The surface covered by the binder lies on a cupin domain-containing protein from Sphingomonas. Most of it is loop, rich in proline and alanine and therefore largely nonpolar, and it is flanked by threonines and by strands that offer polar groups and one acidic side chain. The binder is a nanobody, which reaches this surface with its three variable loops (CDR1 to CDR3) and part of its framework. Every structure and every binding effect described here was calculated, not measured in the laboratory, and whether any of these designs binds in reality is unknown.

Target sequence: MNRHLCAGIALLTLATPTFAQTAPTPDKTYVPAAEIAAMIAKAESDPRAATTVITQPLLQLAPYRPIIHRRMTPAGADIHEKQAEFFFVIRGSGTLTTGGKMVRAAVAAGAPPPPASIEGGTDRKVAKGDFFVVPENTPHQFTAIDGELVLISMHVPRAPAAQ

Starting nanobody, numbered sequentially from its first residue: QVQLVESGGGLVQPGGSLRLSCAASGFKLLRYLMYWVRQAPGKGPEWLSHMPRDPDEAKYTDSVKGRFTISRDNAKNTLYLQMNSLKPDDTAVYYCVAYVIGRNSRLYWGQGTQVTVSS

Predicted complex (target, then binder):
């Protein structure tokens, strides 16, 4: 009986935490090196690691959402009209293709569209310790991976409204 | 060398079943987006199903949903299409198609296997 009253009072305060699942995620502004190492180890052990880019949020400070990602295979091309994307390579190497044209293959009538690719553009090898940025409205694609590529990236607005 | 080889086609009566196979070599098919496409005489290619990297996300065109099932055996590097309740309108050449992503992403088509549904 008294436990139910205490639970009832905690449930009323926890009802706000149940609706507090609608509350924003608390800020996270610091990540120790050991936590980064654990995130990489988690990505290595993921059952989809060989077939999927494994991504994890690194920090939480909207609108900025740095992510750590581990890649073992090339991925589709991407473009961000109003955001630059900053990268830091933690481990591994690969090839980044930037610029050119975004193209999509036509498979057959009714098919879902496949991931985009780049025609033309410029290739750059990227490796451990490299820091670089892809400007806004610039096609980019990791077109080759040398075993693995582990990076941190973050989108940064490039043209905030001045008016 | 990327190759896709379909097999398992043939003549079957209406209501029958067939299982098509697509053996892949030169790449791991589980890493890429895989399709089944068919082409009936005098028609363009028609998408039937695709298998993304996550097999739980397989999709089907409406005309085959519930009758056809796409699946993958990663150890054999082989894609399958189980076709049940076949109809004369299913008569076509069936193709396995891979979308292979890279510096010059491209589609690879198998040679096709004929399926004929007739009395």
């Amino acid at each position: 009986m008294n436990r139910h009253l205490c639970a009832g009072i905690a449930l009323l305060t926890l009802a706000t935490p149940t609706f507090a699942q609608t509350a924003p995620t608390p800020d996270k502004t610091y990540v120790p090196a050991a936590e980064i190492a654990a995130m990489i180890a988690k990505a290595e052990s993921d059952p989809r690691a060989a077939t999927t880019v494994i991504t994890q949020p690194l920090l939480q400070l909207a609108p900025y959402r740095p992510i750590i990602h581990r890649r073992m295979t090339p991925a589709g091309a991407d473009i961000h009209e109003k955001q630059a994307e900053f990268f830091f390579v933690i481990r591994g190497s690969g090839t980044l293709t930037t610029g050119g044209k975004m193209v999509r293959a036509a498979v057959a009538a009714g098919a879902p569209p496949p991931p985009a690719s780049i025609e033309g553009g410029t290739d750059r090898k990227v490796a451990k310790g490299d820091f670089f940025v892809v400007p806004e409205n610039t096609p980019h694609q990791f077109t080759a991976i040398d075993g693995e590529l582990v990076l941190i990236s973050m989108h940064v607005p490039r043209a905030p409204a001045a008016q | 060398q990327v190759q896709l080889v379909e097999s398992g086609g043939g003549l079957v009566q209406p209501g029958g079943s067939l299982r098509l196979s697509c053996a892949a070599s030169g790449f791991k098919l589980l890493r890429y987006l895989m399709y089944w496409v068919r082409q009936a005489p005098g028609k363009g290619p028609e998408w039937l199903s695709h298998m993304p990297r996550d097999p739980d996300e397989a999709k089907y065109t409406d005309s085959v949903k519930g009758r056809f099932t796409i699946s993958r055996d990663n150890a054999k590097n082989t894609l399958y299409l189980q076709m049940n309740s076949l109809k004369p309108d299913d008569t076509a050449v069936y193709y396995c198609v891979a979308y292979v992503i890279g510096r010059n992403s491209r589609l690879y088509w198998g040679q096709g296997t004929q399926v004929t549904v007739s009395s």

In the starting model, the binder's CDR3 did much of the work. Its Y99 lay against the target's A105, P114 and P115, I101 covered P74, A75, G76 and P115, L107 met A105 and V107, and R103 formed a salt bridge with D123. CDR1 contributed L30, R31, L33 and Y35, and CDR2 contributed H50 and R53, while W47 of the framework rested on G110, A111 and P112. Edits were made to the working design, meaning the best so far, and were carried forward only if predicted binding improved.

The first design combined I101L, G102D and S105R, all in CDR3. I101 sat on the loop from P74 to G76 and on P115, G102 gave a backbone hydrogen bond to the target's Q141, and S105 only grazed S117 and Q141. Predicted affinity decreased sharply, and the model found no reliable placement for the binder, so the new contacts cannot be read. Two added charges beside a largely uncharged surface may have been costly. The starting nanobody remained the working design.

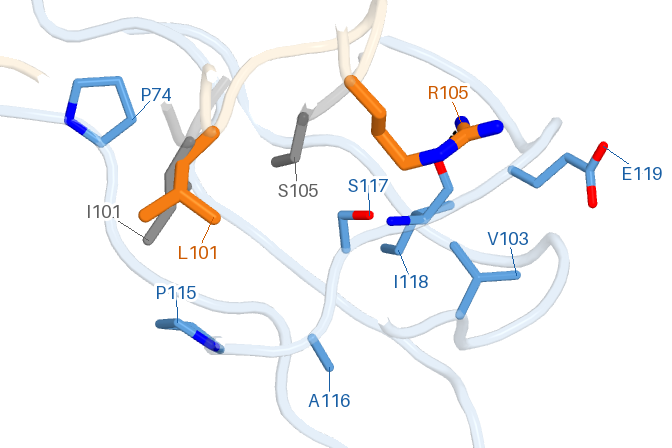
Close-up of I101L and S105R, with the old side chains gray, the new ones orange and the target's residues, including P74, P115 and S117, blue. Throughout, dashed lines are the polar contacts of just the one model drawn; only those that persist from model to model count as bonds in the text.

The next design carried Y99T, S105L and L107Y. Y99 had covered A105, P114 and P115 and hydrogen-bonded to the backbone of P115, S105 had made only slight contact, and L107 had touched A105 and V107. Computed binding went down by a large margin, again without a dependable pose. Threonine is much smaller than tyrosine and has no ring to lay against the prolines, a plausible part of the loss. None of the edits was kept.

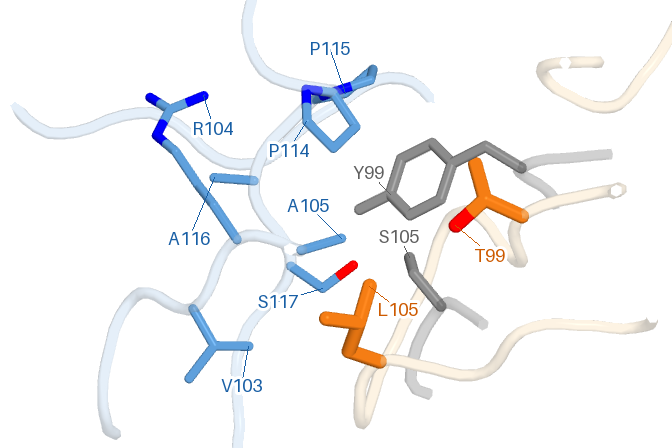
Close-up of Y99T and S105L beside the target's A105, P114, P115 and S117.

Y35D, Y99L and R103Y were then combined. Y35 in CDR1 had rested on V107, Y99 on the alanine and prolines described above, and R103 had paired with D123 while touching T97 and T143 and hydrogen-bonding to the backbone of G120. Once more predicted affinity fell steeply and the binder could not be placed with confidence. An aspartate at 35 would put a negative charge near nonpolar V107, which probably hurt, though the three effects cannot be separated. The working design did not change.

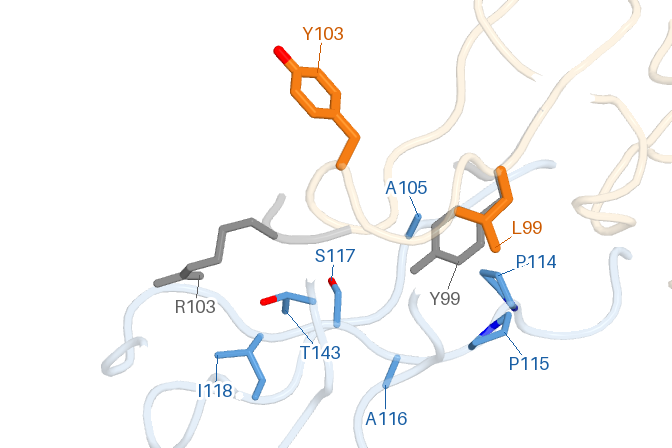
Close-up of Y99L and R103Y laid onto the earlier design's pose, with the target's A105, P114, P115 and T143.

The following design joined L33Y, D56S and I101L. L33 in CDR1 had touched P114, D56 in CDR2 had no steady contact, and I101 had its usual place over P74, A75, G76 and P115. Computed binding went up, and all three edits entered the working design. Y33 now lay on P115, and L101 kept every contact of the isoleucine. Y35 gained A111 and P112, with a hydrogen bond to the backbone of P112, while backbone hydrogen bonds from W47 to A109 and from G102 to Q141 were lost. An aromatic ring suits a proline surface, so Y33 may have helped, but no design isolated it.

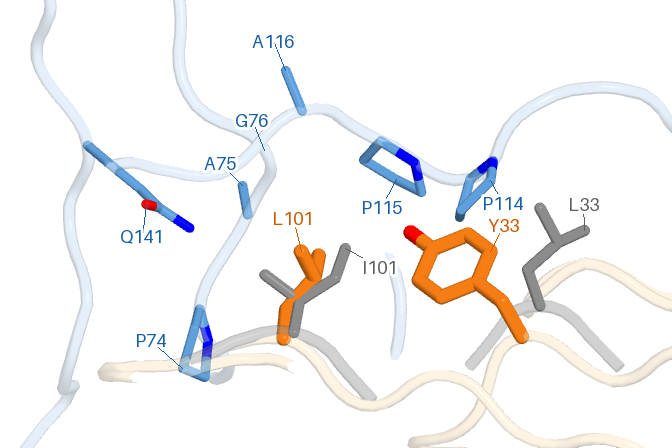
Close-up of L33Y and I101L, with the target's P74, A75, G76, P114 and P115.

From this new base came L101I, G102A and N104T. L101 covered the same four residues as before, G102 came near P74, Q141 and T143 without firm contact, and N104 touched nothing steadily. Predicted affinity was essentially unchanged, and the edits were not adopted. I101 gave up only G76, A102 stayed close to T143 alone, and T104 remained without contact. Leucine and isoleucine are alike in size and greasiness, which fits so small an effect.

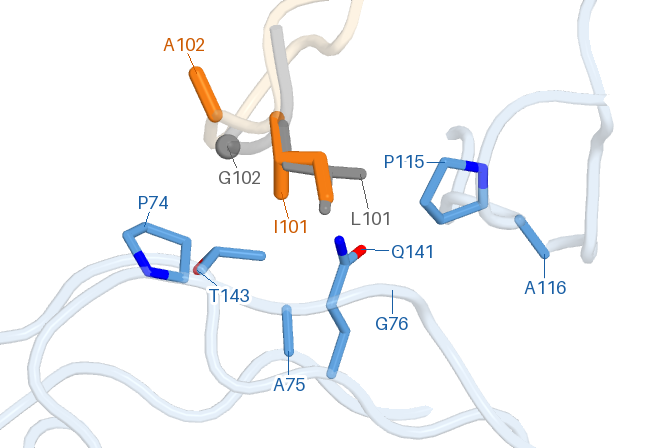
Close-up of L101I and G102A, with the target's P74, A75, G76, P115 and T143.

Y35F, R53L and L107F were tested together. Y35 rested on V107, A111 and P112 and hydrogen-bonded to the backbone of P112; R53 in CDR2 touched T51 and hydrogen-bonded to T73 and to the backbone of T51 and P74; L107 met A105 and V107. Predicted affinity decreased, and the working design stood. F35 kept only V107 and L53 only T51, whereas F107 spread over A105, A106, V107 and P114. Neither phenylalanine nor leucine can form side-chain hydrogen bonds, so the lost polar contacts probably outweighed the added nonpolar ones.

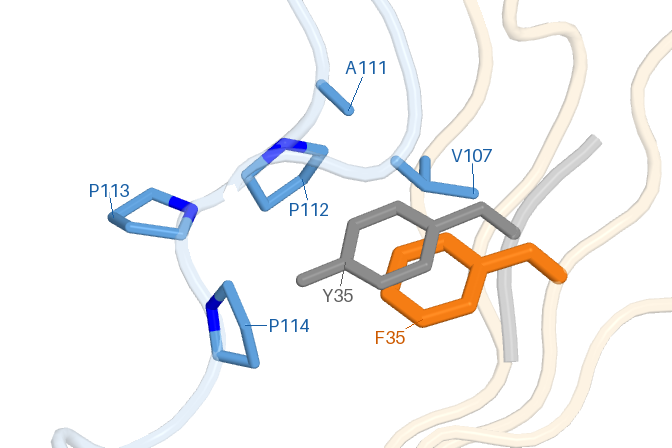
Close-up of Y35F, with the target's V107, A111, P112, P113 and P114.

Three neighbors in CDR3 changed next: Y99F, V100I and L101I. Y99 touched A105, P114 and P115 and hydrogen-bonded to S117 and to the backbone of P115, V100 had no steady contact, and L101 lay over P74, A75, G76 and P115. Computed binding went up, and all three edits were carried forward, returning position 101 to its starting residue. F99 held the same three residues without the hydrogen bonds, I100 still touched nothing, and I101 released G76. The contacts do not explain the gain; perhaps a fully nonpolar ring is simply cheaper to bury here.

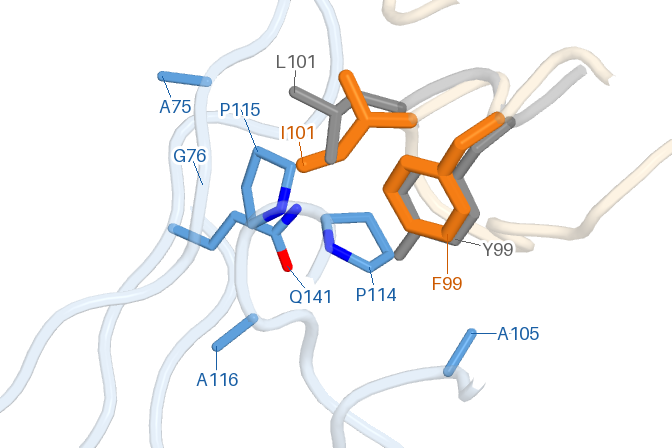
Close-up of Y99F and L101I, with the target's A75, G76, A105, P114 and P115.

P55G, F99Y and I101L followed, two of them reversing the edits just made. P55 in CDR2 had no steady contact, F99 lay on A105, P114 and P115, and I101 on P74, A75 and P115. Predicted affinity decreased, so the working design was retained. Y99 recovered its hydrogen bond to the backbone of P115, and L101 matched the isoleucine's contacts, but Y35 and K59 both lost P112. The recovered hydrogen bond evidently did not make up for the other changes in the model.

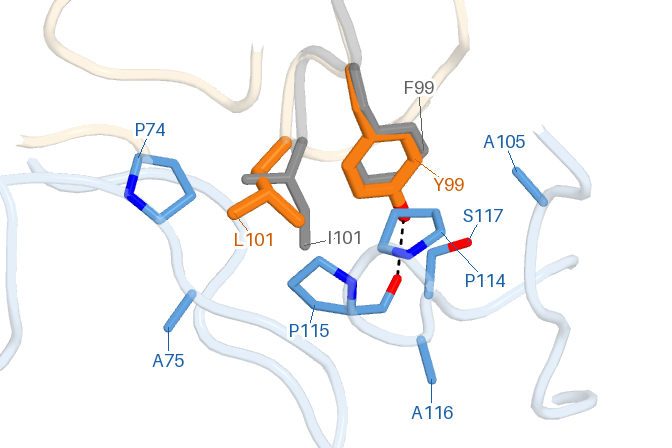
Close-up of F99Y and I101L, with the target's P74, A75, A105, P114 and P115.

Another design paired F99Y with R31F and P52S. R31 in CDR1 touched T73, P52 in CDR2 had no steady contact, and F99 was placed as before. Computed binding went down, and nothing was carried forward. F31 reached A50 and T51 as well as T73, S52 still touched nothing, and Y99 again added its hydrogen bond to the backbone of P115. The contacts grew while the prediction worsened, so they do not explain the result.

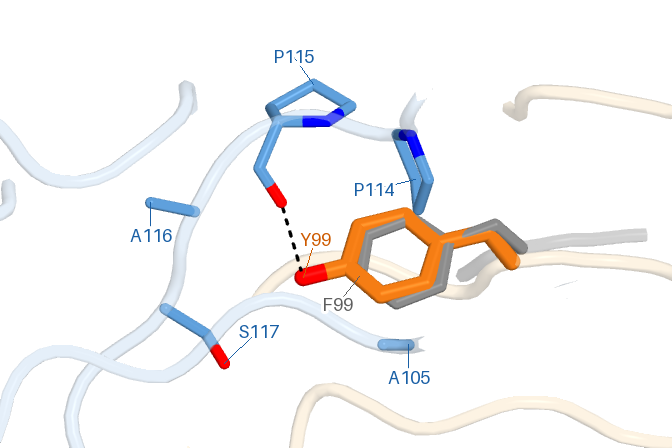
Close-up of F99Y, with the target's A105, P114, P115, A116 and S117.

L30I, G102D and L107S came next. L30 touched A50 and T51, G102 made only passing contact, and L107 rested on A105 and V107. Predicted affinity decreased greatly, leaving the working design in place. S107 lost all steady contact, I30 kept T51 but not A50, D102 stayed only near Q141 and T143, and V37 of the framework came away from A108 as the whole binder shifted. Serine is small and polar, and probably could not replace leucine against the alanine and valine.

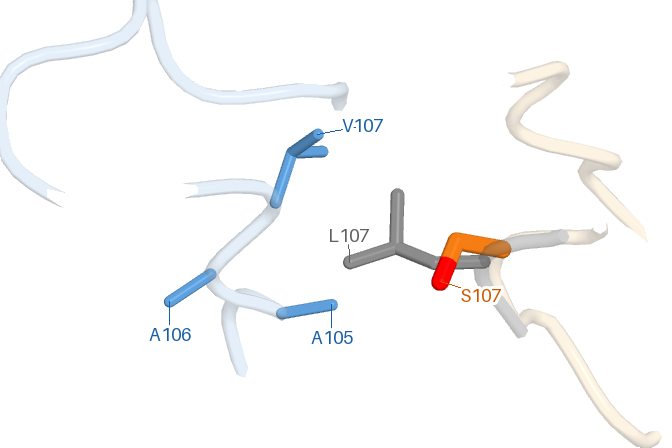
Close-up of L107S, with the target's A105, A106 and V107.

The opposite change in size at 107 appeared in a design with R31H, S105I and L107W. R31 touched T73, S105 barely met S117 and Q141, and L107 had its two nonpolar partners. Computed binding went down, and the edits were dropped. H31 held T73, I105 settled on V103, R104 and A105, and W107 touched A106, V107 and P114. Meanwhile F99 lost A105 and R103 no longer touched D123. Tryptophan is far bulkier than leucine and may have disturbed its neighbors, though I105 could have done the same.

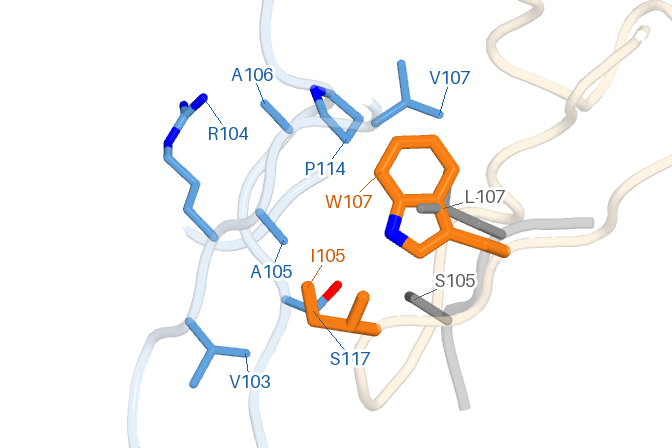
Close-up of S105I and L107W, with the target's V103, R104, A105, A106, V107 and P114.

R31Q, Y33H and F99I were then introduced. R31 touched T73, Y33 lay on P115, and F99 covered A105, P114 and P115. Predicted affinity decreased, and the working design was kept. Q31 and H33 held their predecessors' contacts, but I99 reached only P114. W47 and R103 gained hydrogen bonds to the backbone of G110 and I118, and V37 lost A108. Isoleucine lacks the flat ring of phenylalanine, which probably accounts for some of the decline.

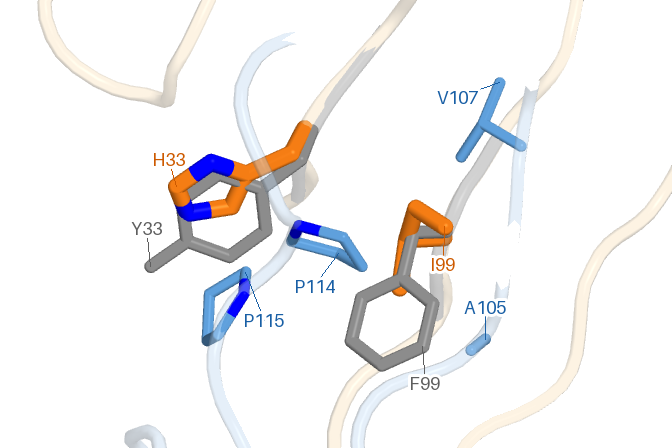
Close-up of Y33H and F99I, with the target's A105, V107, P114 and P115.

Y35S, R53K and L107F formed another design. Y35 rested on V107, A111 and P112, R53 was hydrogen-bonded along T51, T73 and P74, and L107 met A105 and V107. Computed binding went down markedly, and no edit was kept. S35 touched nothing steadily, K53 kept its hydrogen bonds to T73 and the backbone of P74 but not to that of T51, and F107 exchanged V107 for P114. W47 also left G110 and A111. Serine is too small to fill tyrosine's place, a likely contributor.

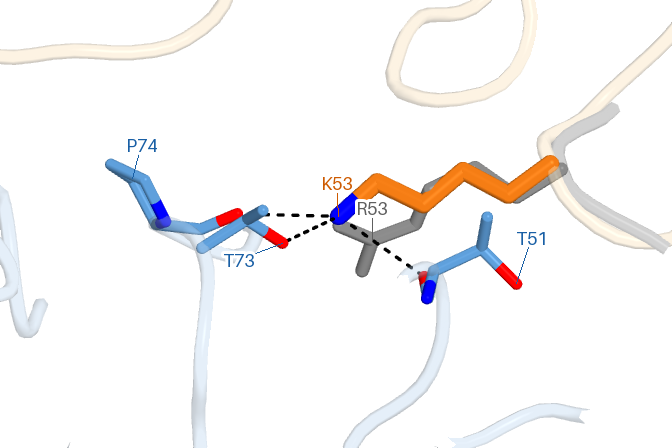
Close-up of R53K, with the target's T51, T73 and P74.

R31I, Y33W and R103S were combined next. R31 touched T73, Y33 lay on P115, and R103 held a salt bridge with D123, touched T143 and hydrogen-bonded to the backbone of G120. Predicted affinity stayed about level, so the working design was not replaced. I31 and W33 kept the old contacts, S103 retained only a hydrogen bond to D123, and I101 moved from P115 to T143. Losing a salt bridge at no predicted cost is not explained by these contacts; the other edits may have compensated.

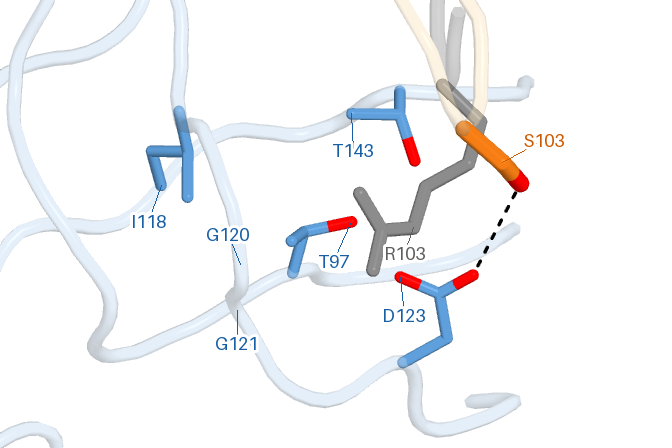
Close-up of R103S, with the target's T97, I118, G120, G121, D123 and T143.

L30F, K59I and F99R were changed together. L30 touched A50 and T51, K59 in CDR2 rested on P112, and F99 lay on A105, P114 and P115. Predicted affinity dropped heavily, and the binder's position became too uncertain to interpret. A positive charge in place of a ring facing alanine and prolines was probably unfavorable. The working design remained.

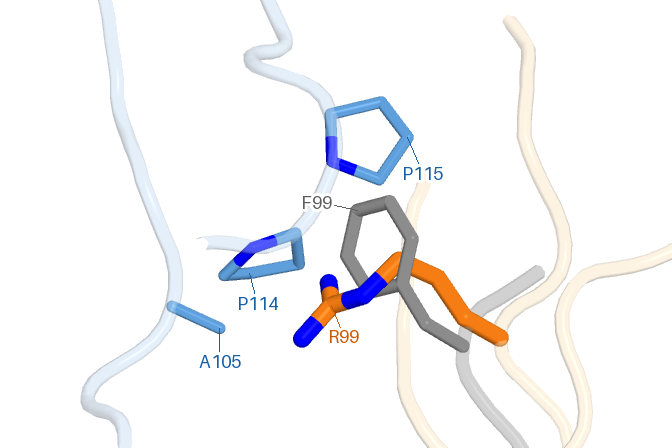
Close-up of F99R, with the target's A105, P114 and P115.

Y33R, G102S and S105N made up a further design. Y33 lay on P115, while G102 and S105 made only fleeting contact with the target. Computed binding went down severely, with no trustworthy pose, and the edits were discarded. Arginine at 33 replaces an aromatic ring with a charge beside a proline, a likely but unisolated cause.

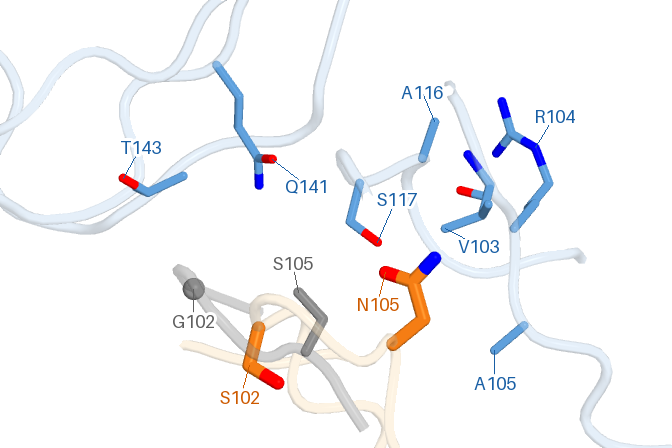
Close-up of G102S and S105N laid onto the earlier design's pose, with the target's S117, Q141 and T143.

The best design overall was therefore the one first reached with Y99F, V100I and L101I. Relative to the starting nanobody it carries L33Y, D56S, Y99F and V100I, and its predicted affinity is higher.

Final nanobody: QVQLVESGGGLVQPGGSLRLSCAASGFKLLRYYMYWVRQAPGKGPEWLSHMPRDPSEAKYTDSVKGRFTISRDNAKNTLYLQMNSLKPDDTAVYYCVAFIIGRNSRLYWGQGTQVTVSS

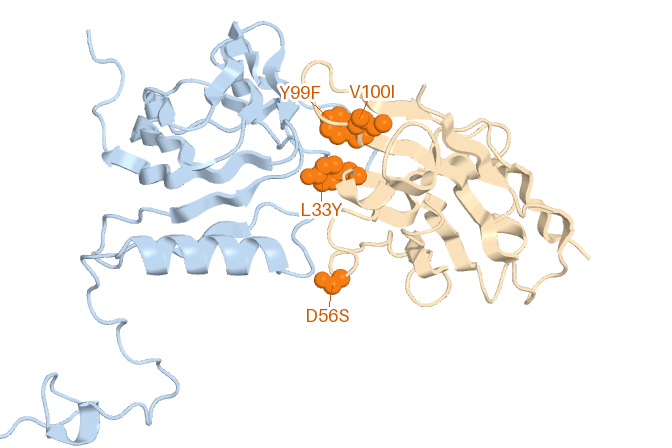
The whole final complex, with the target pale blue, the binder pale orange and the side chains that differ from the start shown as orange spheres.

Taken together, the predictions favor a binder that lays nonpolar and aromatic side chains over the target's alanine and proline loops and keeps polar groups for the edges. At 99, facing A105, P114 and P115, they favor phenylalanine: designs with tyrosine restored, or with threonine, leucine, isoleucine or arginine, all fared worse, although always alongside other edits. At 33 an aromatic residue beside P115 seems suitable, with tyrosine kept, tryptophan tolerated in one combination, and histidine and arginine found only in weaker designs. Position 35 favors tyrosine, which combines a ring with a hydrogen bond to the backbone of P112. Position 107 favors leucine, since serine and the larger aromatics appeared only in designs that lost ground. Position 101 needs a branched nonpolar side chain over P74, A75 and P115, but the choice between leucine and isoleucine is unsettled. At 53, arginine beside T51, T73 and P74 is the safer choice, as leucine and lysine came only with losses. The salt bridge from R103 to D123 looks sensible but not clearly essential. What the predictions advise against is charge facing the nonpolar loops, small polar residues at 35 or 107, and extra bulk at 107; changes at 105 never accompanied a gain, though none was tested alone.